# An antibody Fv against ribosomal protein bL21

The site considered here, on large ribosomal subunit protein bL21 from Planctomycetota, poses a problem of mixed chemistry. Aliphatic side chains on short strands lie beside loops bearing acidic, basic and neutral polar groups. A binder must cover the nonpolar surface without stranding a charge or a backbone amide, since either is costly to remove from water.

Target sequence: MYAIVRLGNHQFRAEKGETFAVDSLPNTKPGGTLEVTDVLFTANGADVKVGTPTVKGAKVVLEIIRDQKGKKVRFTKFDRTDNYRRKLGHRQTQTLVRVKDIVV

Starting Fv: VH: EVQLQQPGPVLVKPGASVRMSCKASGYTFTDHPMNWVKQSHGKSLEWIGIISPKMSMAKYNQKFKGKATLTVDTSSSTAYMELNSLTSEDSAVYYCTRDDKPDENDLFGEYWGQGTSVTVSS VL: DVVLTQTPLSLPVNIGDQASISCKSTKSLLYDDGNNYLDWYLQKPGQSPQLLIYLGSNRASGVPDRFSGSGSGTDFTLKISRVEAEDLGVYYCFQSGDDFTFGSGTKLEIK

Predicted complex (target, then binder):
Amino acid sequence: MYAIVRLGNHQFRAEKGETFAVDSLPNTKPGGTLEVTDVLFTANGADVKVGTPTVKGAKVVLEIIRDQKGKKVRFTKFDRTDNYRRKLGHRQTQTLVRVKDIVV
Amino acid sequence: EVQLQQPGPVLVKPGASVRMSCKASGYTFTDHPMNWVKQSHGKSLEWIGIISPKMSMAKYNQKFKGKATLTVDTSSSTAYMELNSLTSEDSAVYYCTRDDKPDENDLFGEYWGQGTSVTVSS
Amino acid sequence: DVVLTQTPLSLPVNIGDQASISCKSTKSLLYDDGNNYLDWYLQKPGQSPQLLIYLGSNRASGVPDRFSGSGSGTDFTLKISRVEAEDLGVYYCFQSGDDFTFGSGTKLEIK
Repeated sequence: MYAIVRLGNHQFRAEKGETFAVDSLPNTKPGGTLEVTDVLFTANGADVKVGTPTVKGAKVVLEIIRDQKGKKVRFTKFDRTDNYRRKLGHRQTQTLVRVKDIVV
Repeated sequence: EVQLQQPGPVLVKPGASVRMSCKASGYTFTDHPMNWVKQSHGKSLEWIGIISPKMSMAKYNQKFKGKATLTVDTSSSTAYMELNSLTSEDSAVYYCTRDDKPDENDLFGEYWGQGTSVTVSS
Repeated sequence: DVVLTQTPLSLPVNIGDQASISCKSTKSLLYDDGNNYLDWYLQKPGQSPQLLIYLGSNRASGVPDRFSGSGSGTDFTLKISRVEAEDLGVYYCFQSGDDFTFGSGTKLEIK
């Protein structure tokens, strides 16, 4: 069984056990769950459901594995002003997840 | 200026569902997660869940899993919450509140809607 | 789950009094980044909650300097140096370190 979900600007084929990275939400912990309801398509053998635009009642449950950092912004010269240091401290954060369940 | 518009009071029957909106303006909707909060009469506030409009991805308080469903419509900058199988215990004021960007000071709720009062009566 | 216990539950005051509200957490809210994930909200009658203090001690935009937050770890205090009529309502502490939970509330009311 698999689903096609929309996450941001991308479509993704979700199948139980597959892992991928998503943008972090506040206060996420390993073992917690996230739910995606933007499900465009599900297939369970010959049983196919096509969304209009989404498959009503369908969701994909993701298990949180760990937080991880995205790319760090780098500078060849470091300015020591407090405001400049605040800008340098920003990093895009991501959360590694695994497809736990697909509910139709 | 940042505004979160919520509909006025609703009266619903037990066993029904209700879907309420939170229309955002004055900022880039996809940059900020949206929290939902319940306040029963004479009681404290309870966090229901948070949704990322960018990813259409939600985290729920365990108490509200199966009860609440959070969705967004980015074309109208609107967050939605649906409550199903309503009972008298679901009678409350429901607020939306904007979370901060991931790269800012992690403010839970600087901006709040005015709340939607839901009354479940037989 | 983190439980926030506020004392007192009701705080009668006269206008111009100093007020002090306590919030105790069952778990430390001081995290590895050096921040205390404890906020204070005021809910005036018939209004939505309004953020006063974030990360233990920082005043939110537009909040008068008569409001101050202090404490660290498990013990936090909100102080109002001179209560005004517009300060009346219910005060809630809130933690964002381990899920999201609110305190039980402290009603600030005229004596």

All structures here are computed, and every statement about binding is a prediction drawn from a modeled interface, with nothing measured. Binder residues carry the prefix HC (heavy chain) or LC (light chain), and unprefixed residues belong to the target. Numbering is sequential along each chain and follows no antibody scheme. Each step applies replacements to the parent, the best design up to that point.

In the starting model, CDR-H2 lies over L7, V22, L25, L34 and V36. HC K54 forms a salt bridge with D23, and HC A58 pairs backbone to backbone with E35. CDR-L3 meets N27 and K29, while CDR-H3 reaches H90.

## CDR-H2 and CDR-L3

Step 1. The HC M55→V/LC D98→T change is predicted to hurt binding severely. In the parent, HC M55 packs against L7, V22 and D23, and LC D98 forms a salt bridge with K29. The variant cannot be placed reliably on the target. Valine has less reach than methionine and threonine has no charge, so either replacement could be responsible.

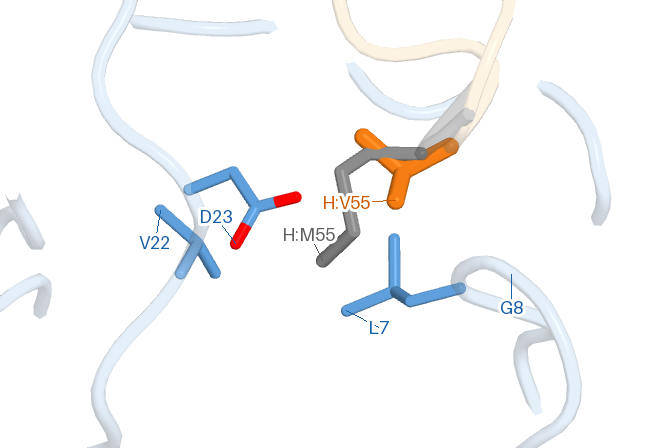
HC M55→V beside L7, G8, V22 and D23, with the old side chain gray, the new one orange and target residues blue. Here and below, any dashes link polar atoms that lie close in one sampled model; the text counts only contacts that most of the models share.

Step 2. Variant LC G97→T, modeled against the target, shows essentially no change in affinity. Glycine and threonine alike only graze N27. A backbone hydrogen bond to N27 passes from LC D99 to LC S96, apparently an even exchange. The parent is kept.

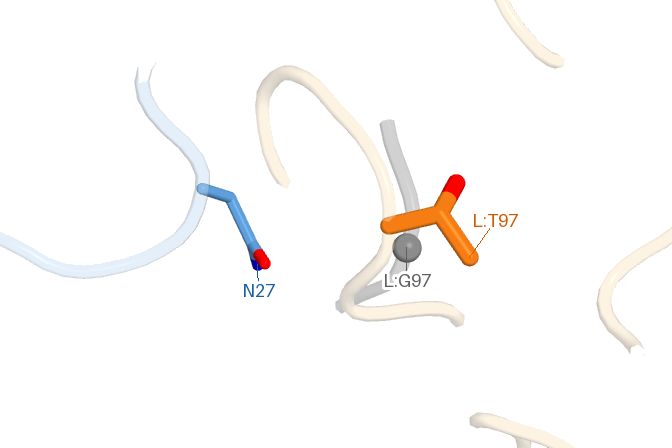
LC G97→T beside N27.

Step 3. The LC D98→N/LC F100→P variant's affinity is estimated to be lower than the parent's. The parent's K29 salt bridge needs the charge that asparagine lacks, and its packing on N27 uses the ring of LC F100. Proline may also distort CDR-L3. No dependable pose emerges to distinguish these explanations.

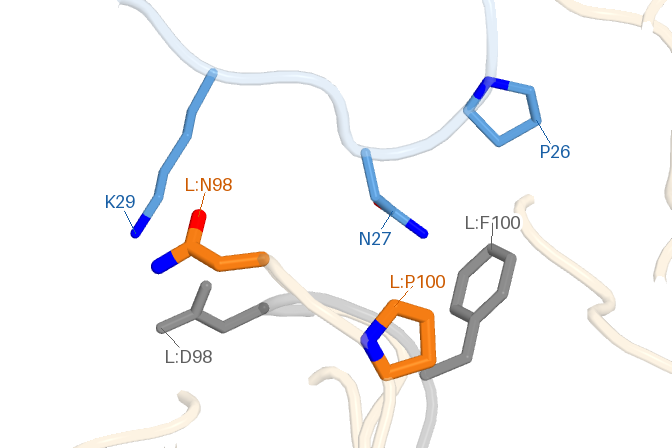
LC D98→N/LC F100→P with P26, N27 and K29.

## CDR-H3 and the flanking loops

Step 4. The HC D103→Q/HC F108→W change is expected to help binding. In CDR-H3, HC D103 packs on H90, whereas the glutamine only brushes it, and neither aromatic residue at HC 108 keeps a steady target contact. Elsewhere, LC S96 gains a backbone hydrogen bond to N27 and LC F100 stops packing on that residue. These contacts do not clearly explain the gain. Both replacements are carried forward.

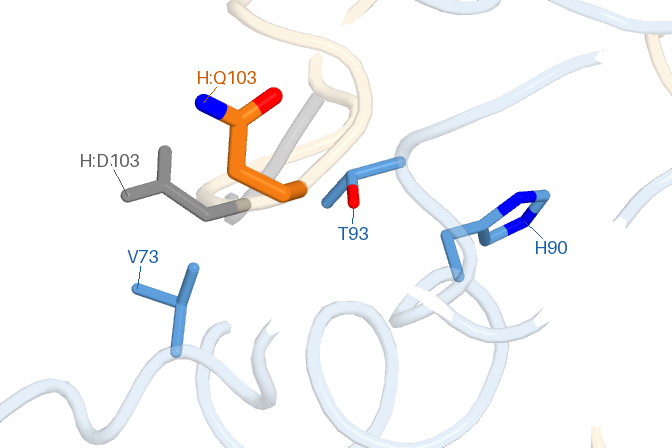
HC D103→Q with V73, H90 and T93, the old binder superposed on the new pose.

Step 5. Variant HC I51→N/LC D98→E shows a large loss in computed affinity. In the parent, HC I51 scarcely meets L25, while LC D98 both packs and ion-pairs with K29. The variant has no trustworthy pose, although glutamate preserves the charge. Its extra length may misplace the carboxylate, or asparagine may weaken the hydrophobic support of CDR-H2.

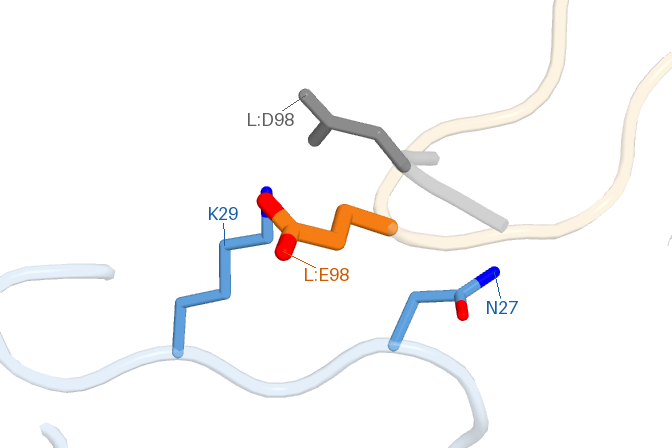
LC D98→E with N27 and K29, the variant superposed on the earlier design's pose.

Step 6. The HC M57→R/LC D39→L variant's affinity is estimated to fall far below the parent's, and its placement is uncertain. HC M57 normally nestles among V22, L25, L34 and V36, where a guanidinium group would find no side chain to offset its charge. That is a plausible cause, but LC D39 in CDR-L1, despite lacking a steady target contact, could matter structurally.

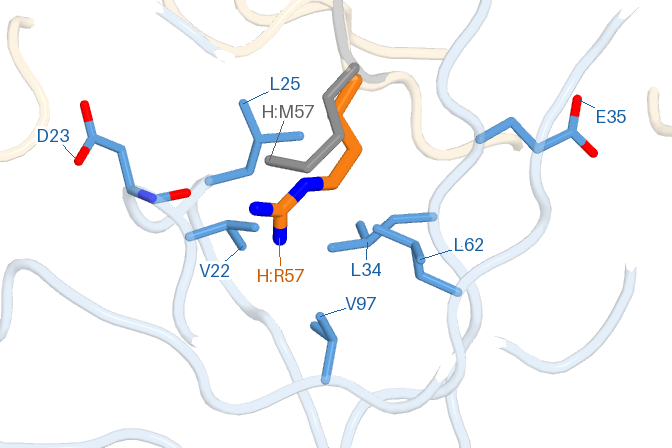
HC M57→R among V22, D23, L25, L34, E35, L62 and V97, the variant superposed on the earlier design's pose.

Step 7. The LC G97→R change is predicted to hurt binding. Arginine only grazes N27, as glycine does, so direct contacts do not account for the loss. Since threonine is tolerated here, one possibility is that positive charge is unwelcome on a loop that approaches K29.

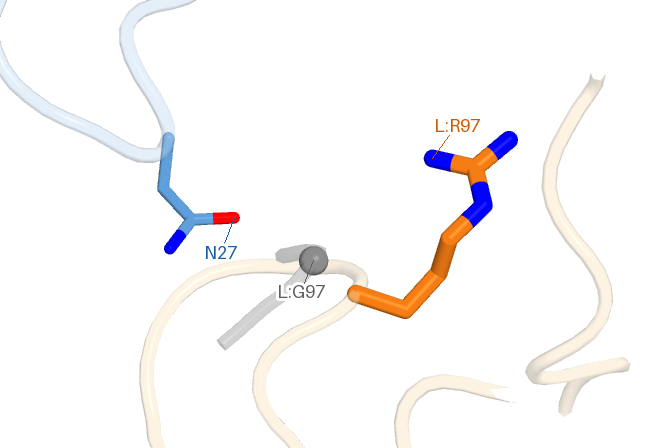
LC G97→R beside N27.

Step 8. Variant HC M55→Y, modeled against the target, loses affinity. Tyrosine keeps the methionine's contacts with L7, V22 and D23 and extends to G8. Wider coverage is evidently no advantage. Together with step 1, this suggests that a flexible, unbranched side chain fits this surface best.

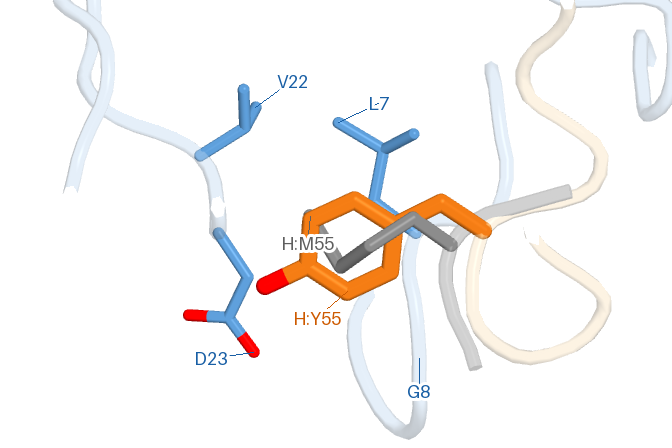
HC M55→Y with L7, G8, V22 and D23.

## Around L25 and the L34–V36 strand

Step 9. The HC P33→N variant's affinity is estimated to be higher than the parent's. In CDR-H1, proline packs on L25, whereas asparagine makes only glancing contact with L25 and P26. The pose shifts, and HC S52 also ceases to pack on L25. Because local packing decreases, the benefit may come from how the whole Fv reseats. This variant becomes the parent.

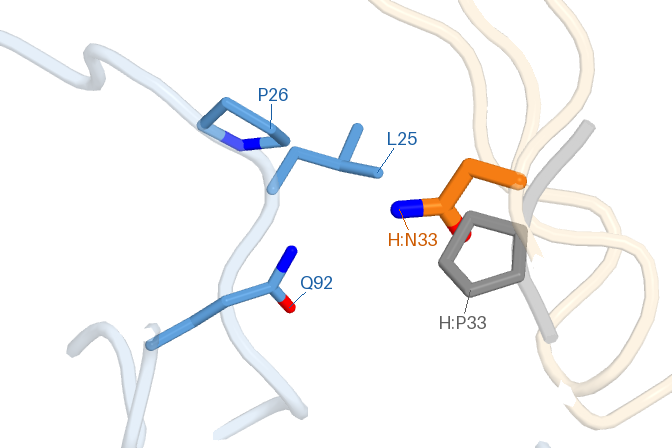
HC P33→N with L25, P26 and Q92.

Step 10. The HC N33→T/LC D98→N change is predicted to weaken binding sharply. Threonine skims L25 and P26 much as asparagine does, but LC N98 gives up the salt bridge and only brushes N27 and K29. In the shifted pose, HC S56 loses its backbone hydrogen bond with T37, and HC T71 its packing there. LC F100 regains N27 and LC K27 moves away from the like-charged K29, evidently without compensating. The lost salt bridge is a likely contributor, though it is not tested alone.

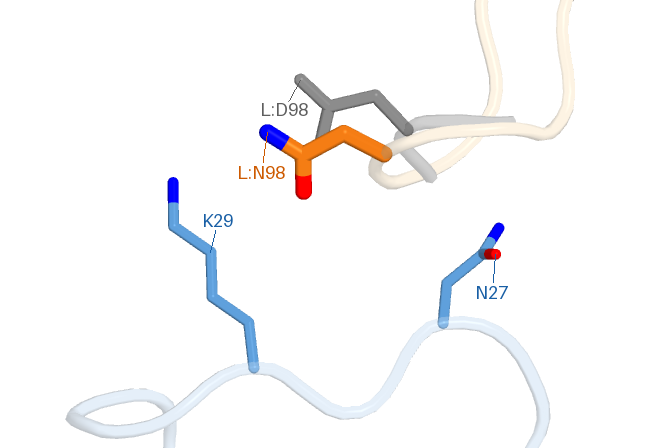
LC D98→N with N27 and K29.

Step 11. Variant HC S56→E/LC L55→I suffers a large loss in predicted affinity and yields no reliable complex. HC S56 bonds to the T37 backbone and packs on D38, so glutamate would bring one carboxylate close to another. Repulsion is a reasonable inference, although an indirect effect from CDR-L2, where LC L55 has no steady target contact, remains possible.

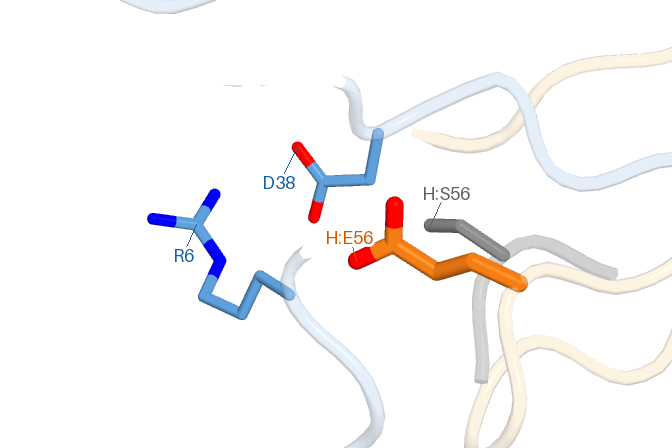
HC S56→E with R6 and D38, the variant superposed on the earlier design's pose.

Step 12. The HC A58→Y variant's affinity is estimated to be far lower than the parent's. Alanine pairs with E35 through the main chain, and with tyrosine the model settles on no convincing pose. Tyrosine has the same backbone groups, so its bulk probably disturbs the close approach that this pairing requires.

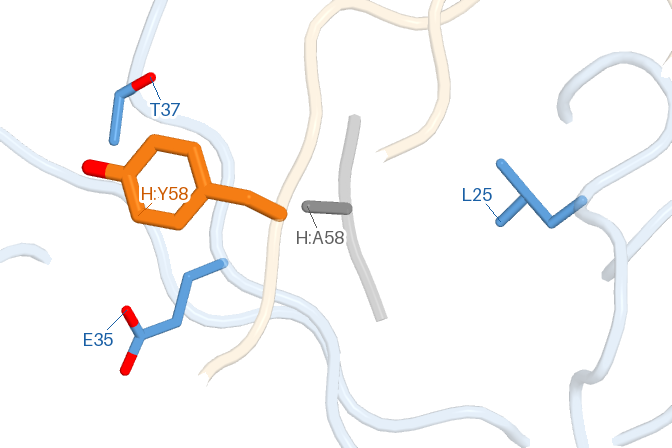
HC A58→Y with L25, E35 and T37.

Step 13. The HC K59→I/LC F100→M change is expected to damage binding badly. HC K59 packs on L34 and hydrogen-bonds to the N27 backbone, while LC F100 now rests on P26. The variant's pose is unresolved. Isoleucine has no side-chain donor and methionine offers no ring to lie against proline, so both may contribute.

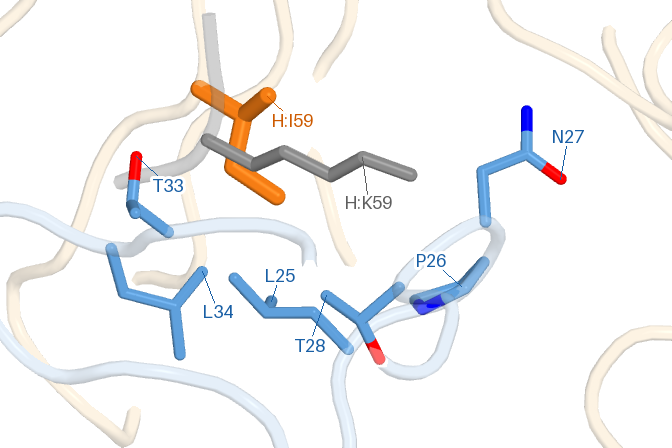
HC K59→I with L25, P26, N27, T28, T33 and L34.

## CDR-H3 and the D23–N27 loop

Step 14. Variant HC D99→R/HC E104→I, modeled against the target, shows a large drop in affinity. HC D99 lightly touches P26, but arginine finds no steady partner. Isoleucine packs on D67 and T93, where HC E104 has no lasting contact, though it does so in a different pose. Removing acidic groups and adding a basic one may reshape CDR-H3 or suit the nearby basic surface poorly.

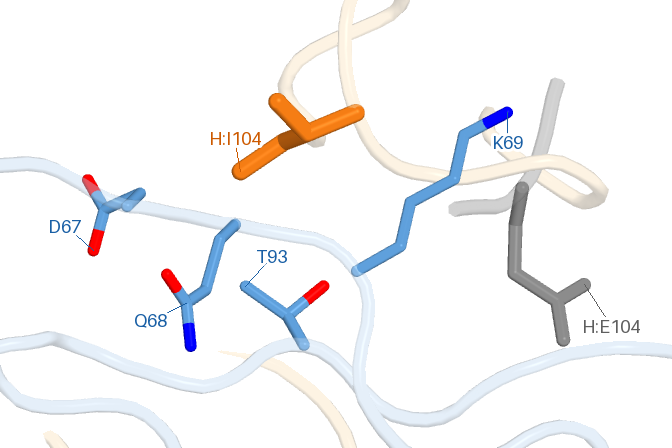
HC E104→I with D67, Q68, K69 and T93, the old binder superposed on the new pose.

Step 15. The HC N105→G variant's affinity is estimated to lie far below the parent's. Neither residue contacts the target steadily, yet the pose shifts. HC K54 loses its backbone hydrogen bond with G8, and HC S56 loses its hold on T37 and D38. Added packing of HC K54 on D23 and LC D98 on K29 does not make up for this. Glycine may loosen a CDR-H3 conformation that helps orient the Fv.

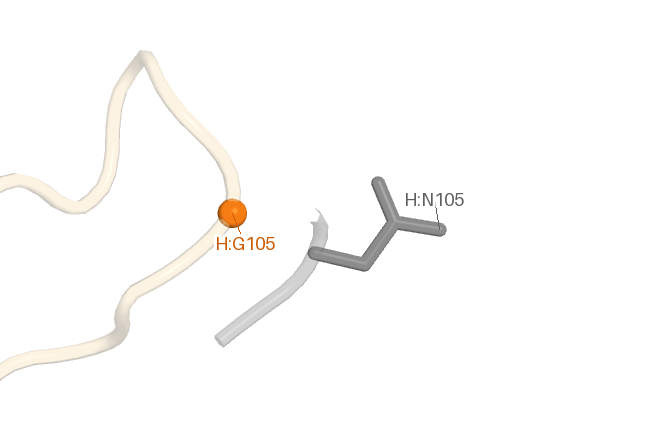
HC N105→G, the old binder superposed on the new pose, with no target residue near enough to draw.

Step 16. The LC G97→Y change is predicted to be about neutral for binding. The pose shifts, but tyrosine still only grazes N27, and the parent is retained. Tolerance of so large a ring suggests that arginine's penalty in step 7 owes more to charge than to size.

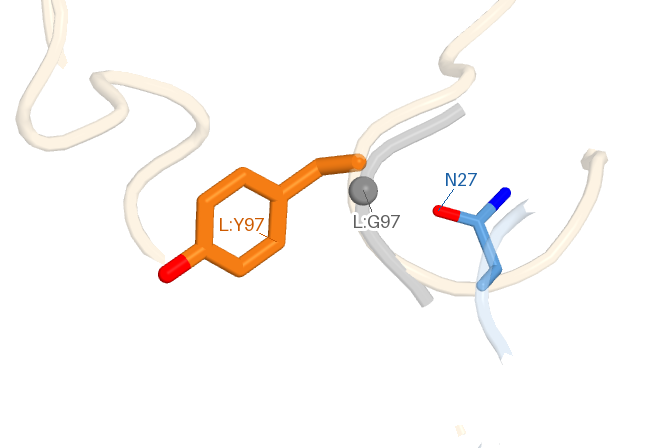
LC G97→Y beside N27.

Step 17. Variant HC S52→K/LC Y54→E gains in computed affinity. Where serine scarcely reaches L25, lysine packs on D23 and L25 and hydrogen-bonds to the S24 backbone. Its aliphatic stem and terminal amine seem suited to this partly nonpolar, partly acidic stretch. In the LC framework, glutamate lightly touches the oppositely charged K87, where tyrosine has no steady contact. The pose shifts, and LC G97 gains a backbone hydrogen bond to N27. Both replacements are kept, and their contributions cannot be separated.

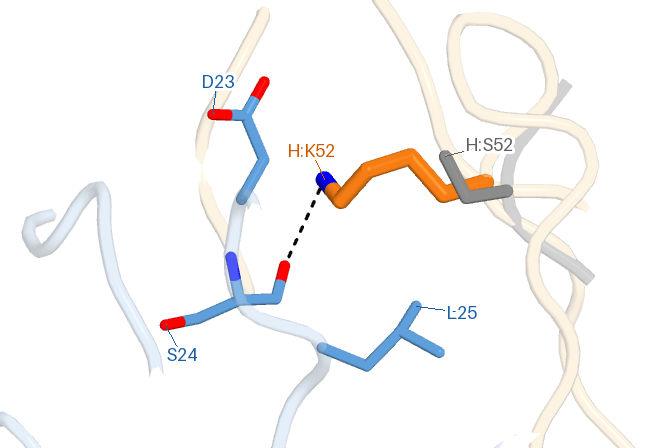
HC S52→K with D23, S24 and L25.

## The resulting interface

The best design is that of step 17, carrying HC P33→N/HC S52→K/HC D103→Q/HC F108→W/LC Y54→E. It is predicted to bind far better than the starting Fv, and its interface is modeled with confidence.

Final Fv: VH: EVQLQQPGPVLVKPGASVRMSCKASGYTFTDHNMNWVKQSHGKSLEWIGIIKPKMSMAKYNQKFKGKATLTVDTSSSTAYMELNSLTSEDSAVYYCTRDDKPQENDLWGEYWGQGTSVTVSS VL: DVVLTQTPLSLPVNIGDQASISCKSTKSLLYDDGNNYLDWYLQKPGQSPQLLIELGSNRASGVPDRFSGSGSGTDFTLKISRVEAEDLGVYYCFQSGDDFTFGSGTKLEIK

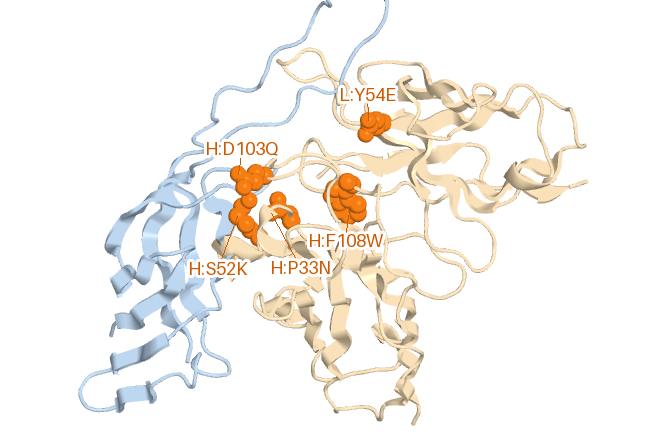
The final complex, target pale blue and binder pale orange, with side chains that differ from the start as orange spheres.

The predictions favor an interface carried by CDR-H2. HC I50 covers L25 and P26, HC M55 lies on L7 and D23, and HC M57 fills the patch formed by V22, L25, L34 and V36, all with nonpolar side chains. Small residues at HC 56 and HC 58 appear to permit backbone pairing with T37 and E35. Lysines serve the polar rim: HC K52 bonds to the S24 backbone, HC K54 pairs with D23, and HC K59 bonds to the backbone of P26 and N27.

Beyond CDR-H2, the models favor aspartate at LC 98 for K29 and an aromatic ring at LC 100 for P26, although both are varied only alongside other replacements. Asparagine is preferred to proline at HC 33 and to glycine at HC 105, where it finally bonds to the S24 backbone and packs on L25 and P26. LC 97 accepts the neutral side chains tried, small or large.

The predictions argue against tyrosine at HC 55 or HC 58, arginine at LC 97 and glycine at HC 105. With less certainty, they disfavor charge in the hydrophobic patch, an acid beside D38 and a more basic CDR-H3. Like charges remain close together at HC K101 with R86 and at LC K27 with K29, and the effect of replacing either binder lysine is untested.